Q: The target is a DUF3343 domain-containing protein from Eubacteriales: MRRVMIVCRSQTEALRCARLLQGAGIRGVLRKPPRDKRDNSCAWGVRIQSGDLSEAQRRMSEKNFAPARVYEFDDPDEGGQK

The starting antibody Fv, numbered sequentially along each chain, is: VH: EVQLVESGGGLVQPGGSLRLSCAASGYTFTSSDIHWVRQAPGKGLEWIGGIDPKDGKTIFSPKFKGRFTISADTSKNTAYLQMNSLRAEDTAVYYCARQYDNEGMSYWGQGTLVTVSS VL: DIQMTQSPSSLSASVGDRVTITCRASSSINVISLHWYQQKPGKAPKLLIYSAFLLYSGVPSRFSGSRSGTDFTLTISSLQPEDFATYYCQQSSSGTTFGQGTKVEIK

Folding the sequences together gives this model.
């Protein structure tokens, strides 16, 4: 299943991101992202469905929220998230 | 669709043993933790323990260590609760529940009744 | 182990009322590990709110969660007839612990 990780600089920032996306009807799950040298050690992410990416970006722009980075990936979980 | 189905409940005498099954479908079984939660008649929810099916690692409420064990068979997409030395106070509906990542227990089975009585 | 103490144990309210249920953790927990469930008689619990604040799929927006210190709150902004149920909080920061439940009855 294709998903998007919105990488934030802290858990607090990720929670703020998830809540603003919820206001636009986008369900996000807080998750520690896989370790990556581009991210600081405190990084947390919001995982969303790939089909929500365009609207998520619009909502983040509207709320002046700038994540550290955003990437797509394959998630082995094939249920419960749709 | 994600589905959890408990089975193996029934009437058992005090001191007896029973194995409950939790058959999972509609998702990648090793992607999520499975928890066992019970509820005595008219009482609240009581967590028993959980298992990560990927590595078989378990965690238990201190109350249930030693009498109950949890296992999983990834070839059958099934988790098990083995209950030994059963007592009347173990009478309850037993649920299994799926926890994916940090979502809490988003999917529950229908429950299976265990009655411990002479 | 972390104890979760719910208050009140039960309450009666009218349709349209604002209802507030509090769950206090015995020690600090991470908000991502605090969840709320609804259970109707004879049914399995249903997840309402995860990570203290986030509504699960299909949950009406009249439900919300908040936190102050070790106090976590579930609010129903305008109680509906279908909200008659028992509500549980749950922590998963250290093992798992449920609160004892709060029964909401319609007047």
């Amino acid at each position: 299943m294709r998903r998007v990780m919105i990488v934030c600089r802290s858990q607090t920032e990720a929670l703020r991101c998830a809540r603003l996306l919820q206001g636009a009807g986008i369900r996000g799950v807080l998750r520690k992202p896989p370790r990556d040298k581009r991210d600081n050690s405190c990084a947390w992410g919001v995982r969303i469905q790939s089909g929500d990416l365009s609207e998520a970006q619009r909502r983040m722009s509207e709320k002046n929220f700038a994540p550290a980075r955003v990437y797509e990936f394959d998630d082995p979980d094939e249920g419960g998230q749709k | 669709e994600v589905q959890l189905v408990e089975s193996g409940g029934g009437l058992v005498q005090p001191g007896g043993s029973l194995r409950l099954s939790c058959a999972a479908s509609g998702y990648t079984f090793t992607s999520s933790d499975i928890h066992w939660v019970r509820q005595a008649p008219g009482k609240g929810l009581e967590w028993i323990g959980g298992i990560d099916p990927k590595d078989g690692k378990t965690i238990f409420s201190p109350k249930f260590k030693g009498r109950f064990t949890i296992s999983a068979d990834t070839s059958k997409n099934t988790a098990y609760l083995q209950m030994n030395s059963l007592r009347a106070e173990d009478t309850a509906v037993y649920y299994c529940a799926r926890q994916y990542d940090n979502e809490g227990m988003s999917y529950w089975g229908q429950g299976t009744l265990v009655t411990v009585s002479s | 182990d972390i104890q979760m103490t719910q208050s009140p144990s039960s309450l009666s309210a009218s349709v349209g009322d604002r209802v507030t249920i509090t769950c206090r953790a015995s020690s600090s927990i991470n908000v991502i590990s605090l969840h709320w469930y609804q259970q109707k008689p004879g049914k399995a619990p249903k997840l309402l709110i995860y990570s203290a604040f986030l509504l699960y799929s299909g949950v009406p927006s009249r439900f919300s969660g908040s936190r102050s210190g070790t106090d976590f709150t579930l609010t129903i902004s305008s109680l509906q007839p279908e909200d008659f149920a028992t509500y549980y909080c749950q922590q998963s920061s250290s093992g798992t612990t449920f609160g004892q439940g709060t029964k909401v009855e319609i007047k």

A: Every structure and binding effect here comes from computation rather than measurement.

Q: What does heavy Y27Q do?

A: Predicted binding is essentially unchanged. In CDR-H1, both tyrosine and glutamine only graze the target loop around D77 and E78. Elsewhere, heavy R98 gains a salt bridge with target E78, while some packing on target G79 and G80 is lost. The starting design remains the current lead.

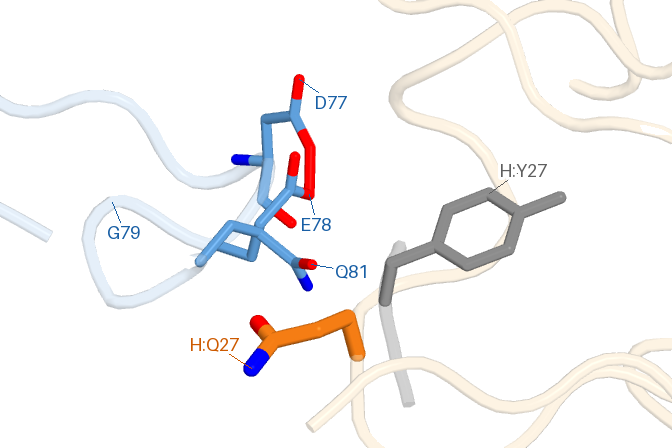
Heavy Y27Q near target D77, E78, G79 and Q81, with the old side chain gray, the new one orange and target residues blue. The close-ups each come from a single predicted structure, whose polar contacts are dashed; the discussion ignores those that don't recur across predictions.

Q: How about heavy R98F with heavy Y100V?

A: This mutant is far less likely to bind, by the model, and is dropped. In the current lead's CDR-H3, heavy R98 forms a salt bridge with target D77, and heavy Y100 hydrogen-bonds to target R47 and D75. Neither nonpolar side chain can make those bonds, which may explain the result, but the mutant cannot be placed reliably on the target.

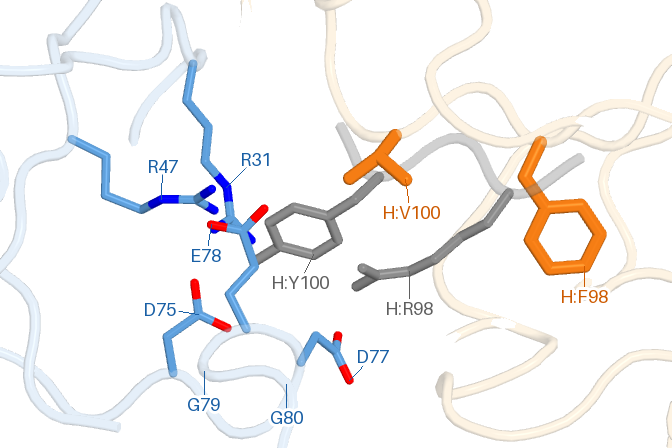
Heavy R98F and Y100V with target R47, D75 and D77.

Q: And light L55Y?

A: It is predicted to bind more tightly and becomes the current lead. Either residue at this CDR-L2 position rests against target Q22 and hydrogen-bonds to it through the backbone, so the contacts do not explain the gain.

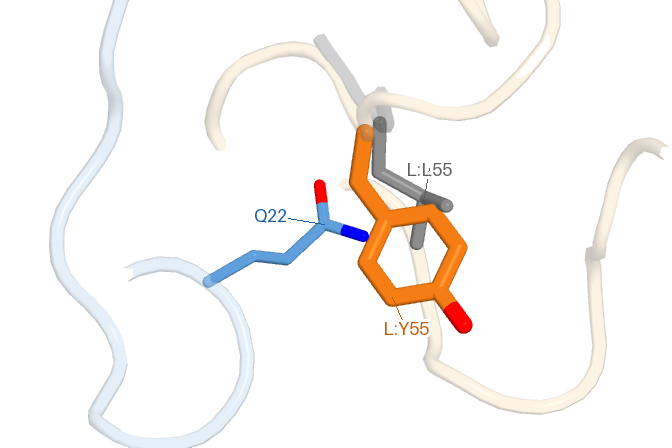
Light L55Y beside target Q22.

Q: What happens with heavy Y100R and heavy N102D?

A: Predicted binding stays about level, so the current lead stands. The antibody shifts on the target. Heavy R100 gives up tyrosine's hydrogen bonds and lies against the like-charged target R31, while heavy D102 bonds to target Q11 instead of the target L30 backbone. Heavy D101 loses both its salt bridges, but heavy E103 gains one with target R31. The gains and losses may roughly cancel.

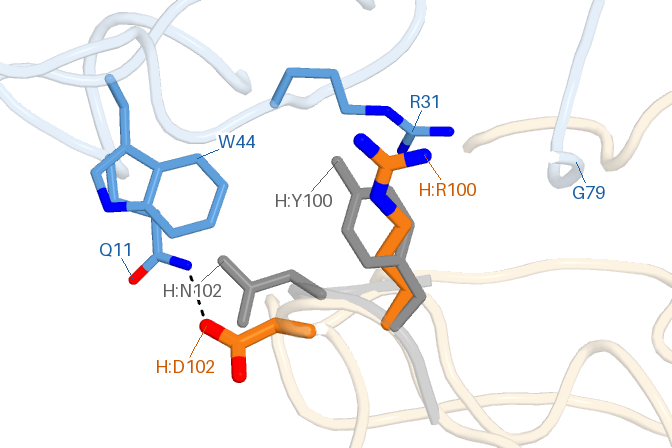
Heavy Y100R and N102D near target Q11, R31 and W44, with the old binder laid onto the new pose.

Q: What about heavy Y100L plus light Y56K?

A: The pair makes a much poorer predicted binder and is not kept. Leucine cannot reproduce heavy Y100's hydrogen bonds to target R47 and D75. Light Y56 only brushes target R27, and a lysine there might repel it. Both ideas are tentative, since no dependable binding arrangement emerges.

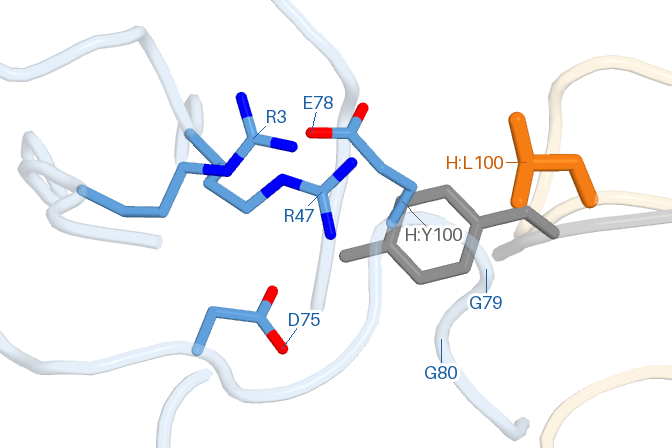
Heavy Y100L with target R3, R47 and D75.

Q: How do heavy R98G and heavy Y100F fare?

A: Predicted binding is reduced, and neither carries forward. Heavy position 98 has no stable target contact before or after. Heavy F100 keeps a ring but lacks the hydroxyl, and it lies against target G80 instead of bonding to target R47 and D75. Heavy E103 also loses a salt bridge with target R47. Those polar losses are a plausible cause, though glycine could also loosen the loop.

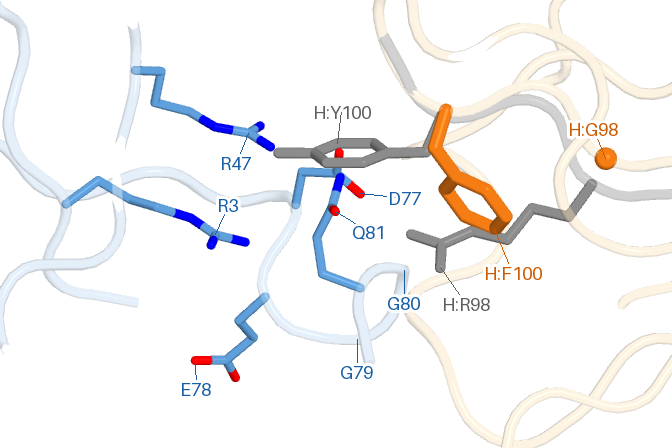
Heavy R98G and Y100F near target R47, D77 and G80.

Q: What comes of heavy D101E with light Y56Q?

A: This mutant is a better predicted binder and takes over as the current lead. The longer heavy E101 keeps the salt bridges to target R31 and R47, although it approaches the like-charged target D75. Light Q56 hydrogen-bonds to target R27, which tyrosine hardly reaches. Heavy Y100 loses its bond to target R47 but gains packing on target D75. Both substitutions offer oxygens to arginines, and either could be responsible.

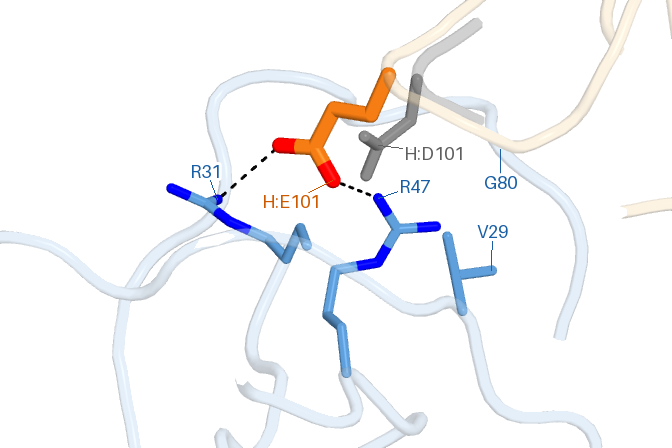
Heavy D101E with target V29, R31 and R47.

Q: And heavy G26L together with light F53I?

A: The mutant is predicted to bind far more weakly and is set aside. Light F53 lies against target L15 and R19, with a backbone hydrogen bond to target Q22. Isoleucine keeps only the first of these contacts, suggesting that a broad ring covers this helix better. Heavy position 26 skims target G79 either way, but replacing its glycine may also contribute.

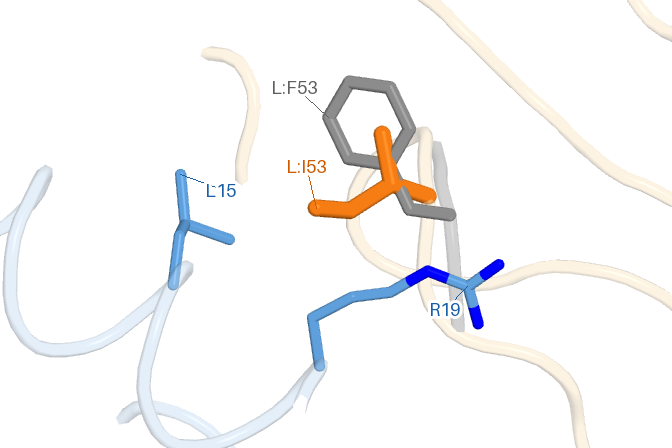
Light F53I beside target L15 and R19.

Q: What do heavy Y107T and light I32V do?

A: Predicted binding is improved, making this the current lead. Heavy Y107 has only glancing contact with target G79 to Q81, and threonine has none that persists. In CDR-L1, the smaller light V32 stays against target L30 and W44 but leaves target Q11. Light L54 gains packing on target L30, so the hydrophobic patch may fit more snugly, though the two substitutions' effects cannot be separated.

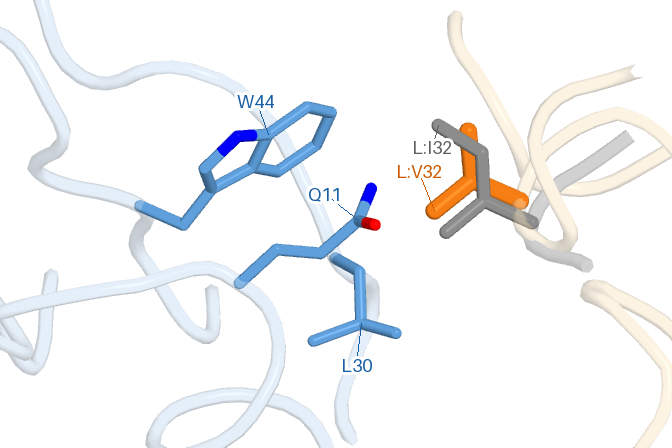
Light I32V with target Q11, L30 and W44.

Q: How about light Y55L with light Q56Y?

A: By the model, that mutant is much less likely to bind, so the current lead holds. Light position 55 keeps its contacts with target Q22, but light Y56 loses glutamine's hydrogen bond to target R27. Light F53 also loses its backbone bond to target Q22. A looser CDR-L2 attachment is a reasonable inference.

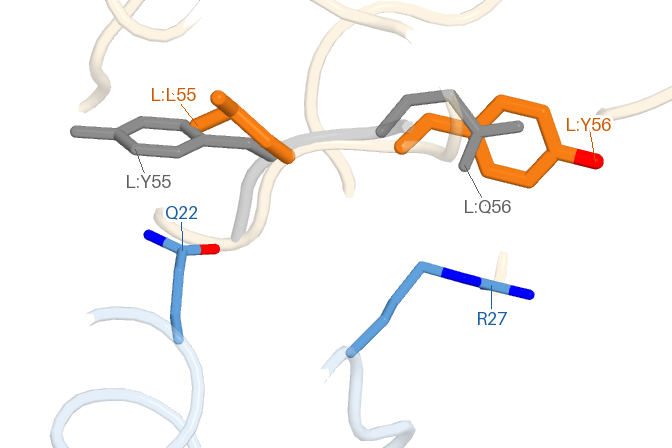
Light Y55L and Q56Y near target Q22 and R27.

Q: What about heavy R98H alone?

A: It is predicted to bind more weakly, and arginine stays. Heavy R98 only just reaches target D77 in the current lead, and histidine makes no lasting contact. Heavy T28 also loses its bond to the target P76 backbone, and heavy Y100 its packing on target D77. The long, positive side chain may help hold this acidic loop near its neighbors.

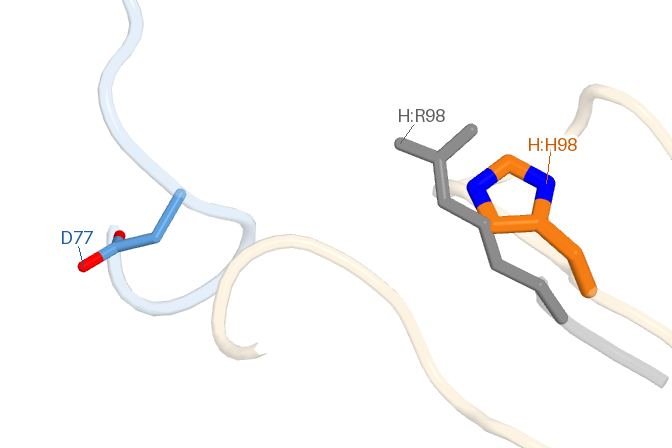
Heavy R98H beside target D77.

Q: What is the effect of heavy N102D plus light Y55L?

A: Predicted binding is sharply reduced, and the pair is discarded. Heavy N102 hydrogen-bonds to the target L30 backbone, whereas aspartate finds no stable partner, perhaps because its side chain cannot donate a hydrogen bond. Heavy Y100 also slips from target D75 and D77 toward E78. Light L55 retains the contacts with target Q22 but may share the blame.

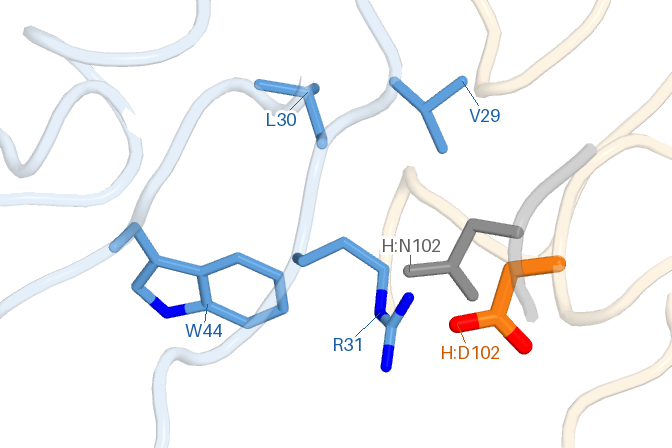
Heavy N102D with target V29, L30, R31 and W44.

Q: And light A52F plus light Y55L?

A: This mutant is more likely to bind, by the model, and becomes the current lead. Light A52 has no regular target contact, while phenylalanine brushes target L15 and R19. Light L55 keeps the backbone bond to target Q22 but stops packing there. Light L54 trades target L30 for Q22, and light F53 adds target A18. CDR-L2 seems to settle differently along the helix, so the preference at light position 55 may depend on its neighbors.

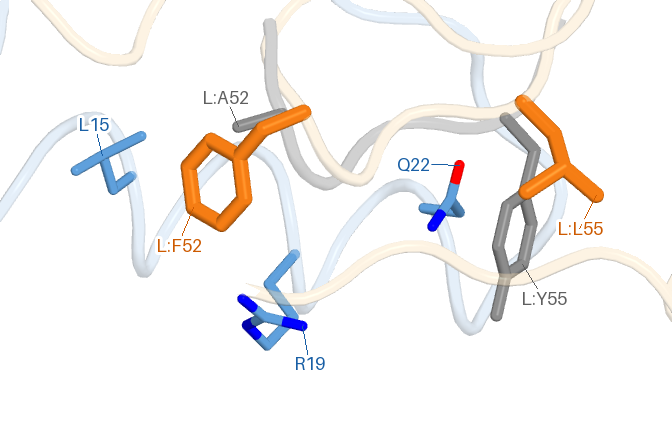
Light A52F and Y55L near target L15, R19 and Q22.

Q: How does heavy E101D with light V31Y fare?

A: It is a poorer predicted binder, leaving the current lead in place. Heavy D101 keeps the salt bridges with target R31 and R47 and avoids target D75. Light Y31 lies against target Q11 and L15, where valine only grazes the latter. These contacts look favorable and do not account for the decline.

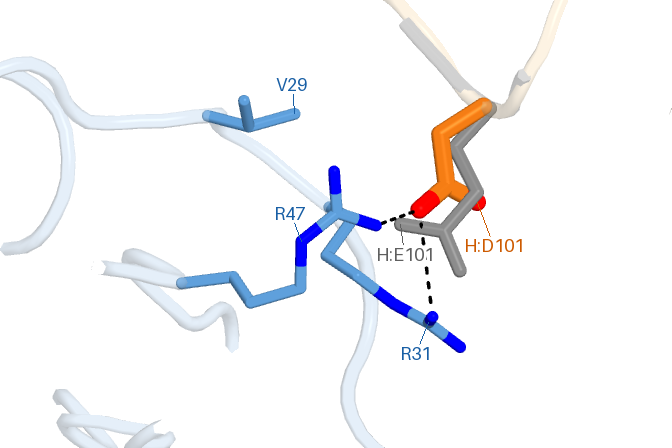
Heavy E101D with target V29, R31 and R47.

Q: What happens with heavy N102D and light N30Y?

A: The mutant is predicted to bind much more weakly and is not kept. Heavy D102 loses the hydrogen bond to the target L30 backbone, and light Y30 loses asparagine's bond to target Q11 without finding another stable contact. Small neutral amides appear to suit these sites, though neither substitution is isolated.

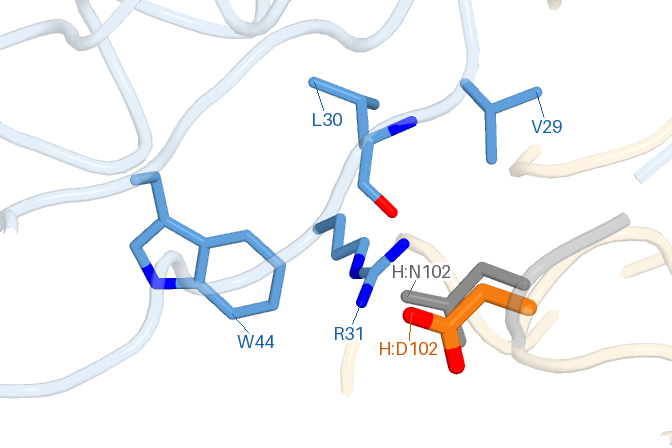
Heavy N102D near target V29, L30, R31 and W44.

Q: Which design is best overall?

A: The current lead, carrying heavy D101E and Y107T with light I32V, A52F and Y56Q. Light position 55 is back to leucine. It is a far better predicted binder than the start, with a confidently modelled interface: VH: EVQLVESGGGLVQPGGSLRLSCAASGYTFTSSDIHWVRQAPGKGLEWIGGIDPKDGKTIFSPKFKGRFTISADTSKNTAYLQMNSLRAEDTAVYYCARQYENEGMSTWGQGTLVTVSS VL: DIQMTQSPSSLSASVGDRVTITCRASSSINVVSLHWYQQKPGKAPKLLIYSFFLLQSGVPSRFSGSRSGTDFTLTISSLQPEDFATYYCQQSSSGTTFGQGTKVEIK

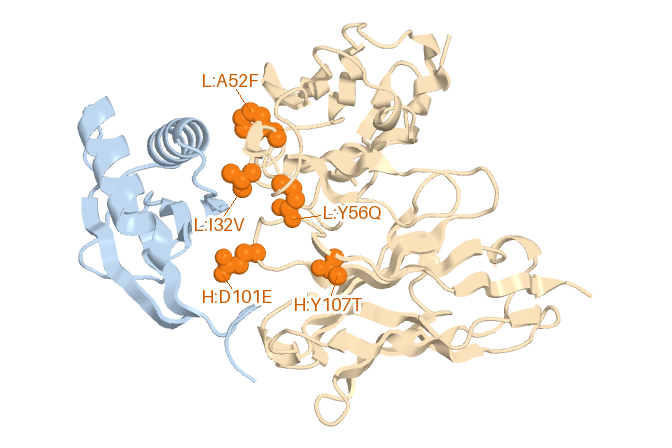
The final complex, with the target pale blue, the binder pale orange and side chains that differ from the start as orange spheres.

Q: What does this target want from a binder?

A: The predictions favor acidic and polar partners for its arginines: heavy E101 for target R31 and R47, heavy E103 for target R27 and R47, and light Q56 for target R27. They also favor tyrosine at heavy 100, which both packs and bonds to target D75, and arginine at heavy 98. Heavy N102 and light Y50 bond to the target backbone at L30 and G28, respectively, and light N30 bonds to target Q11.

For packing, the favored design places compact light V32 against target L30 and W44, and light F52, F53 and L54 along the target helix from L15 to Q22, with CDR-L2 backbone bonds to target Q22.

The predictions argue against histidine at heavy 98. From paired substitutions only, they also caution against nonpolar residues at heavy 100, losing the ring at light 53, tyrosine at light 30, and aspartate at heavy 102, which is tolerated only in a shifted pose.